# Side-chain substitutions in a nanobody directed at EcfA2

The target is the energy-coupling factor transporter ATP-binding protein EcfA2 from Lachnospiraceae.

Target sequence, possibly a single domain: MAMLGEPELLILDEPINGLDPSGIVEFRQLLKRLNEEKKITILLSSHILTELQQLATVYGFLSKGRLLEQITAETLHERCTDSVEITVSDVQQYAVFLEEQLSGEGYKVLSDGKIRIVNPKQDIEVYSRLAAEHGIFIRELTRKQASLEAYYMNLKKGGIRDVKLYKK

Starting nanobody, numbered sequentially rather than by an antibody scheme: QVQLQESGGGLVQAGGSLRLSCAASGSISSSSIWGWYRQAPGKQREFVAISGLDKGAYAGSVKGRFTISRDNAKNTVYLQMNSLEPEDTAVYYCNVVANGQRYWGQGTQVTVSA

All structures and effects on binding described here are computational predictions, not measurements.

## CDR2 and the surface around target Q92

The first variant, G52F in CDR2, is predicted to strengthen the interface. The starting nanobody has no reliable placement on the target, whereas the variant sets F52 against target V91, Q92, A95 and V109. Glycine offers no side chain to this largely nonpolar patch, and the ring probably supplies an anchor. This variant becomes the current lead.

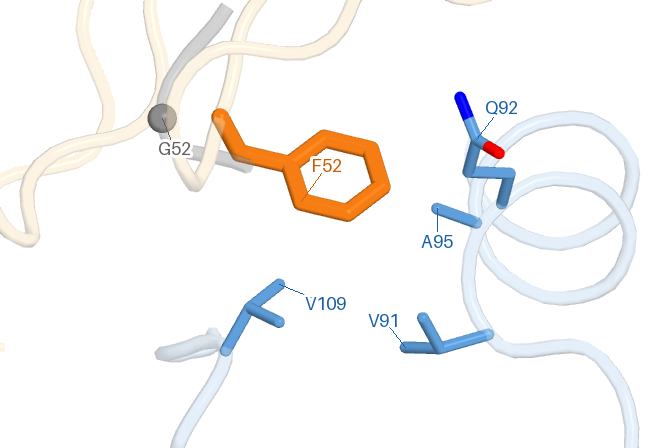
G52F beside target V91, Q92, A95 and V109, with the old residue in gray, the new one in orange and target residues in blue. In every panel, a dashed line is a polar contact in that particular model; the text follows the consensus of the predictions, so the two can differ.

The K55I variant shows reduced predicted binding and is set aside. Isoleucine lies against target Q92 just as lysine does, but the binder's F52 loses its contact with target V91. The two hydrophobic side chains may compete for room at the edge of the same patch.

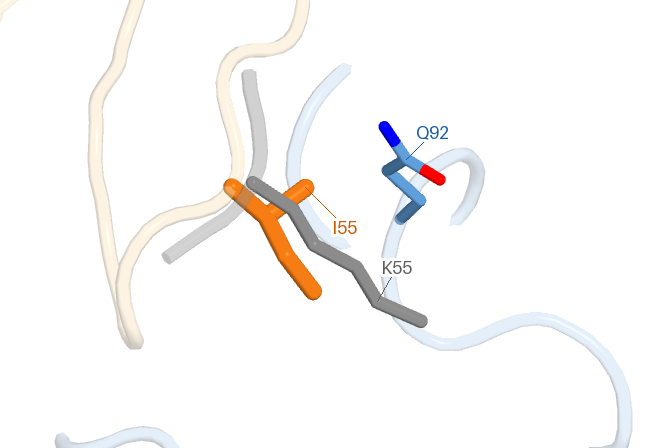
K55I beside target Q92.

## CDR3 and the neighbouring loops

With R102Y in CDR3, the modelled hold on the target is far looser. In the current lead, R102 forms a salt bridge with target E99 and hydrogen bonds to the backbone of target S103 and E105. Tyrosine has neither the charge nor the multiple donors of arginine, which plausibly explains why no dependable pose remains. R102 is retained.

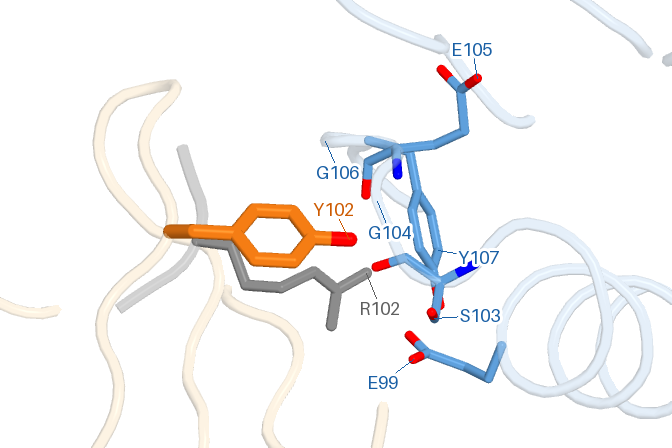
R102Y laid onto the current lead's pose, with target E99 and S103 to Y107.

The variant combining I33L, G56I and Y58F is dropped, as it is expected to bind much worse. Before substitution, I33 rests on target Y107, K108 and V109, the G56 backbone hydrogen bonds to target Q92, and Y58 grazes target V96. Afterwards the nanobody cannot be placed reliably. Altered branching at position 33 or lost flexibility at 56 could contribute, but the three effects cannot be separated.

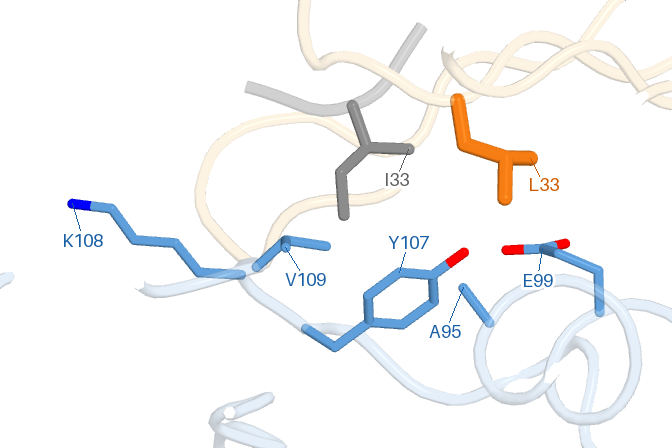
I33L with target A95, E99, Y107, K108 and V109.

The variant carrying F52L, N99Q and R102S shows much poorer computed binding and is not kept. It has no settled pose. The substitutions alter the packing of F52 near target V91 and V109, a marginal contact between binder N99 and target K108, and the polar network of R102. Serine is short and uncharged, so loss of the salt bridge is a reasonable suspect, though it is not isolated here.

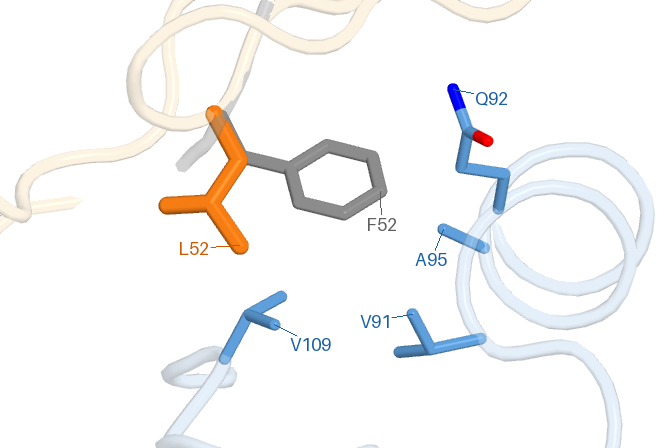
F52L laid onto the current lead's pose, with target V91, Q92, A95 and V109.

## CDR1, CDR2 and the target strand from Y107 to S111

Together, I28V, S31I and F52A are predicted to favor complex formation, and all three enter the current lead. Position 28 makes no steady contact in either form, and I31 gives up the light touch of serine on target V109. A52 keeps only target V109 from the ring's packing partners, but its backbone now hydrogen bonds to target Q92.

Other binder residues adjust. S32 gains a hydrogen bond to the backbone of target Y107 and packing on target K108, and A57 meets target Q92. Meanwhile I33 leaves target V109, and G56 loses its bond to target Q92. A smaller residue at 52 may let the loops seat differently, although the gain belongs to the combination.

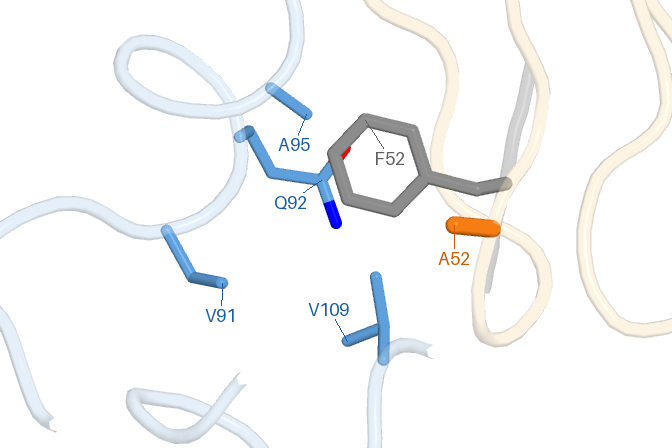
F52A with target V91, Q92, A95 and V109.

The combination of K55I, A57V and R102E greatly weakens the modelled interface and is rejected. In the current lead, K55 brushes target Q92 and D112, A57 packs against target Q92, and R102 pairs with target E99. The variant finds no trustworthy pose. Glutamate at 102 would put a negative charge beside that target carboxylate, a likely liability whatever the other substitutions do.

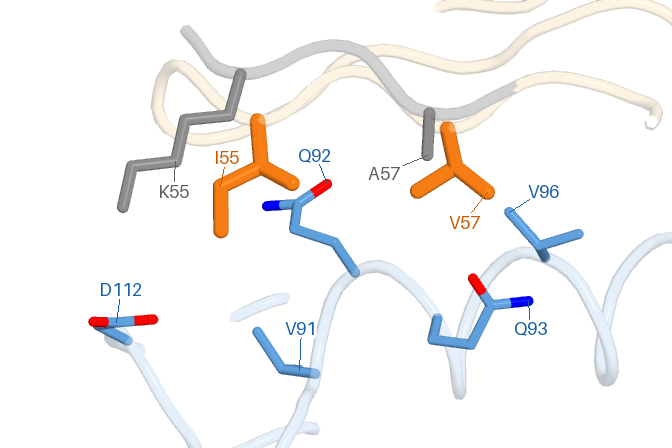
A57V and K55I laid onto the current lead's pose, with target V91, Q92, Q93, V96 and D112.

The L53H variant has reduced predicted binding, so leucine stays. L53 contacts target V109 and S111, while histidine contacts target V109 and L110 and adds a hydrogen bond to the V109 backbone. The contacts alone do not explain the decline. One possibility is that the new bond fails to repay the cost of stripping water from a polar ring.

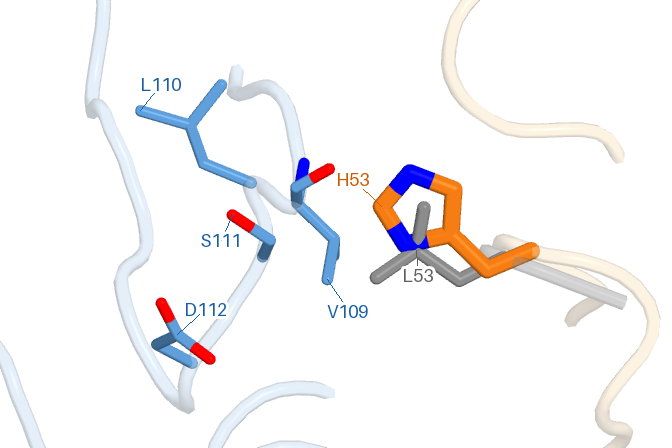
L53H beside target V109, L110, S111 and D112.

With I33M, N99H and R102Y, the computed hold is far looser, and the current lead stands. I33 had rested on target Y107, while binder N99 had no steady partner, and the variant cannot be positioned with confidence. R102Y again removes the charge that pairs with target E99. Since it is damaging alone in an earlier background, it could suffice here.

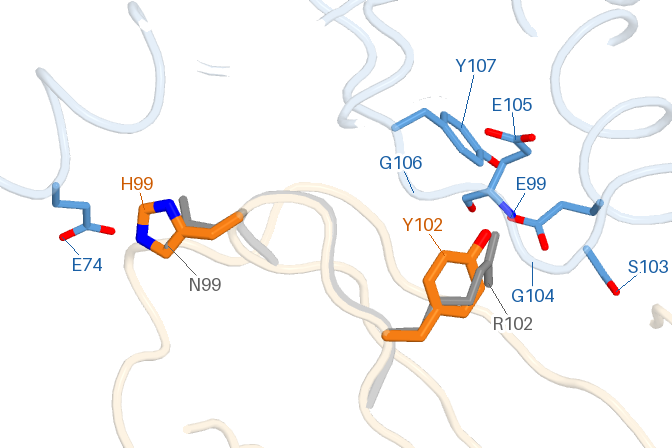
R102Y and N99H laid onto the current lead's pose, with target E74, E99 and S103 to Y107.

## CDR2 and the target helix from V91 to E100

The Y58L variant is discarded because it is predicted to bind far worse. Y58 makes only glancing contact with target V96, yet leucine leaves the complex without a reliable pose. So slight a contact does not account for the loss. Tyrosine may instead help to support this particular conformation of CDR2.

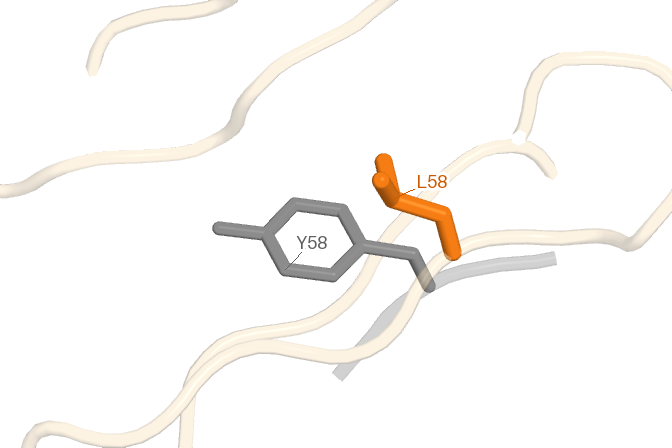
Y58L in the binder, with no target residue close enough to be drawn.

The K55I variant, made now on the current lead, shows better predicted binding and is carried forward. Where lysine only skims target Q92 and D112, isoleucine packs against target V91, Q92 and V109. Binder L53 gains contact with target L110 and G56 recovers its backbone bond to target Q92, although I50 loses target A95.

The same substitution is unfavorable alongside F52. A likely reading is that A52 leaves room for I55 on the patch that the ring once covered, though the two backgrounds also differ at positions 28 and 31. The result also points to A57V or R102E as the problem in the earlier triple variant containing K55I.

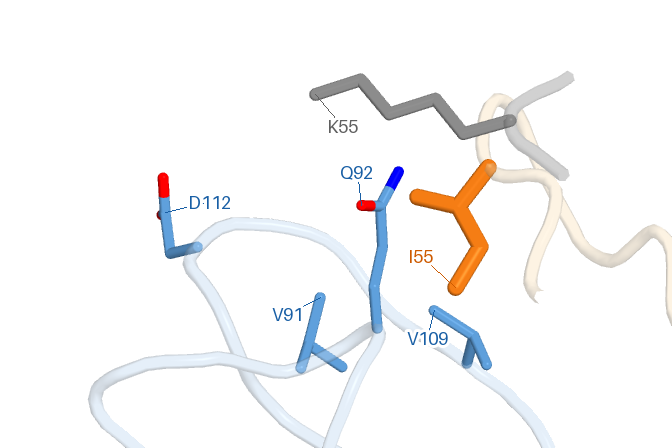
K55I with target V91, Q92, V109 and D112.

## The three CDRs along target S103 to S111

Taken together, S32D, L53Y and R102Y are expected to disfavor complex formation strongly, and the set is not adopted. In the current lead, S32 bonds to the backbone of target Y107 and touches target K108, L53 covers target V109 and L110, and R102 engages target E99, S103 and E105. The variant has no credible pose, in common with every other replacement of R102, so it reveals little about positions 32 and 53.

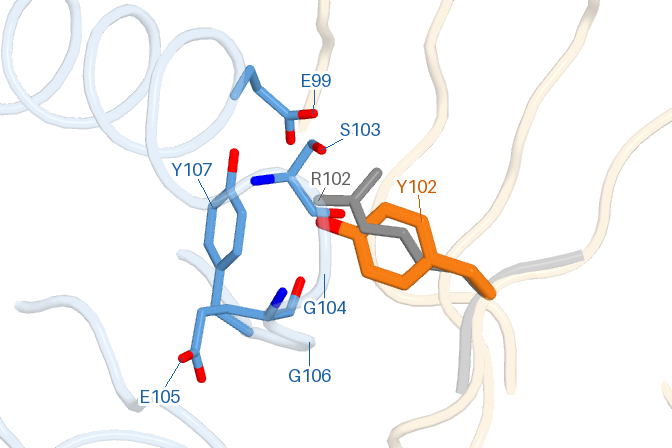
R102Y laid onto the current lead's pose, with target E99 and S103 to Y107.

Combining L53M, G56I and G100N weakens the predicted interface sharply, leaving the current lead unchanged. Residue 53 shifts from target V109 and L110 to L110 and S111, and I56 keeps the backbone bond to target Q92. Binder N100 packs against target V118, whereas glycine only grazes it and target G106. Further losses lie at unaltered positions: S32 releases target Y107 and K108, and V97 releases target G106. The added bulk may lift the loops off this stretch of the target.

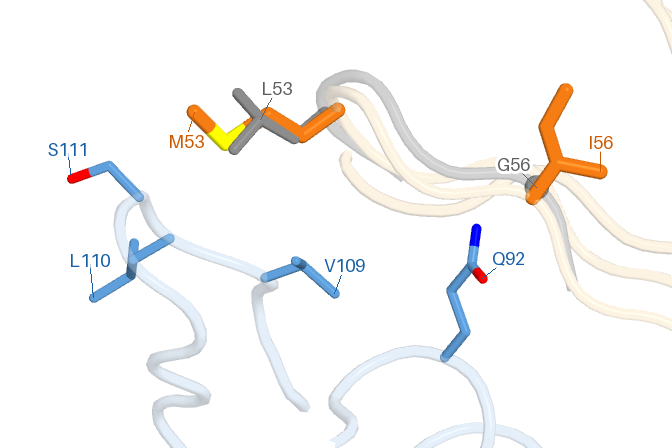
L53M and G56I with target Q92, V109, L110 and S111.

The variant with S32D, I33V and V97I shows improved predicted binding and becomes the current lead. D32 gives up the hydrogen bond to target Y107 but stays against target K108, where its negative charge may help, although no salt bridge is modelled. V33 preserves the contact with target Y107, and I97 reaches that tyrosine as well as target G106. Shortening one branched side chain while lengthening another may improve the fit around the tyrosine, but no single substitution can be credited.

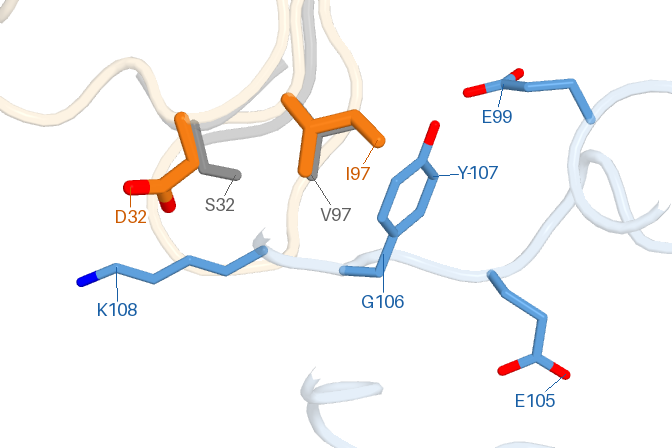
V97I and S32D with target E99, E105, G106, Y107 and K108.

The variant with D32L, A57G and I97L is dropped, with far worse computed binding. L32 still meets target K108, and L97 still meets target G106 and Y107, while G57 trades packing on target Q92 for faint contacts with Q92 and V96. Binder I50 regains target A95, but two hydrogen bonds to the target backbone disappear, from framework Y37 to E99 and from R102 to E105. These indirect losses suggest a shift in seating that the preserved packing cannot offset.

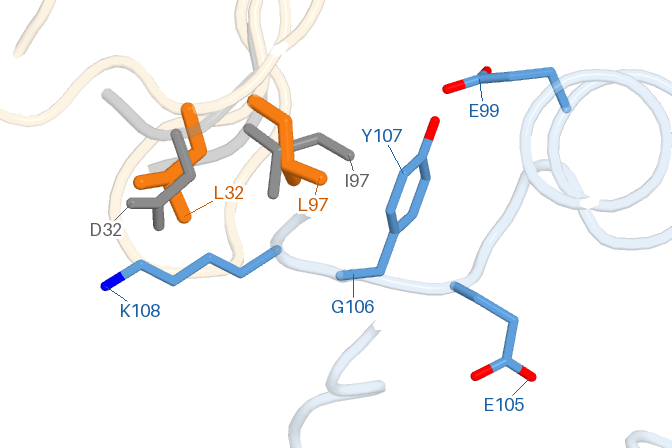
I97L and D32L with target E99, E105, G106, Y107 and K108.

The variant with D32N, A57P and Y58L shows poorer predicted binding and is not retained. N32 keeps target K108 and adds packing on target V109 and a hydrogen bond to its backbone. L58 reaches target Q92 in place of a faint contact with V96, and I50 regains target A95. However, P57 leaves target Q92, G56 loses its bond to that glutamine, and L53 and I97 lose target L110 and G106, respectively. Proline may distort CDR2, although its effect is not isolated. The decline is milder than for Y58L alone in an earlier lead, so the cost of that substitution seems to depend on its surroundings.

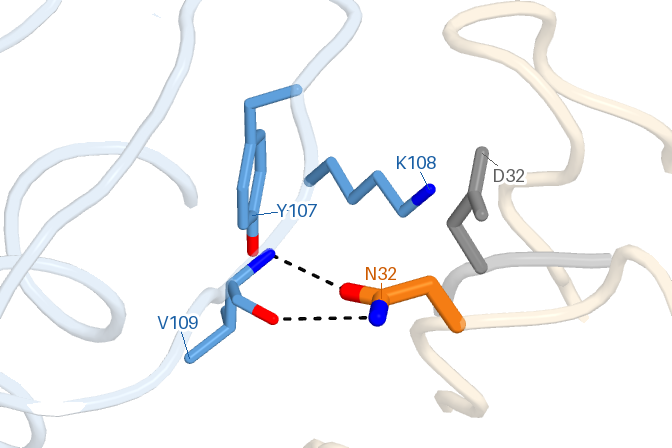
D32N beside target Y107, K108 and V109.

## The interface as a whole

The best design carries I28V, S31I, S32D, I33V, G52A, K55I and V97I. It is predicted to bind far better than the starting nanobody, and its interface is modelled with confidence.

Final sequence: QVQLQESGGGLVQAGGSLRLSCAASGSVSSIDVWGWYRQAPGKQREFVAISALDIGAYAGSVKGRFTISRDNAKNTVYLQMNSLEPEDTAVYYCNVIANGQRYWGQGTQVTVSA

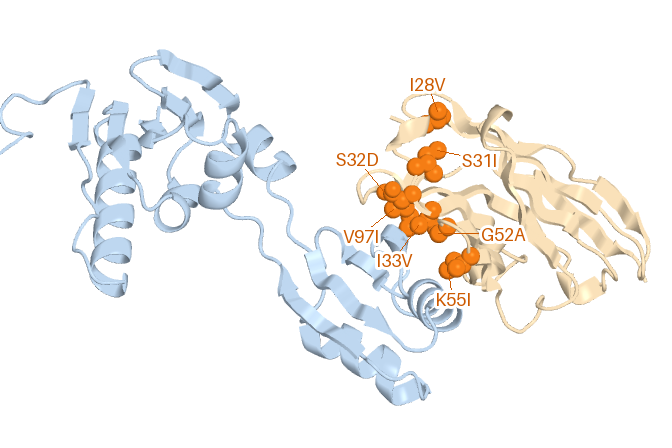
The whole final complex, with the target in pale blue, the binder in pale orange and the side chains that differ from the start as orange spheres.

The predictions favor a binder organised around target E99, with arginine at 102 supplying a salt bridge and bonds to the backbone of the adjoining target loop. Binder Y37 hydrogen bonds to the same glutamate, I50 packs against it, and F47 covers target V96, E99 and E100, although these three positions are untested.

On the nonpolar surface of target V91, V109 and L110, the preferred arrangement is a small A52 with aliphatic L53 and I55, while G56 and A57 lie against target Q92. Along target G106 to K108, the favored set is an acidic D32 with the β-branched V33 and I97. Tyrosine is best kept at 58 despite its minimal contact.

The predictions argue against replacing R102, pairing F52 with I55, or putting histidine at 53. More tentatively, because the evidence comes only from combined substitutions, they also disfavor a bulky residue at 56 and departures from alanine at 57.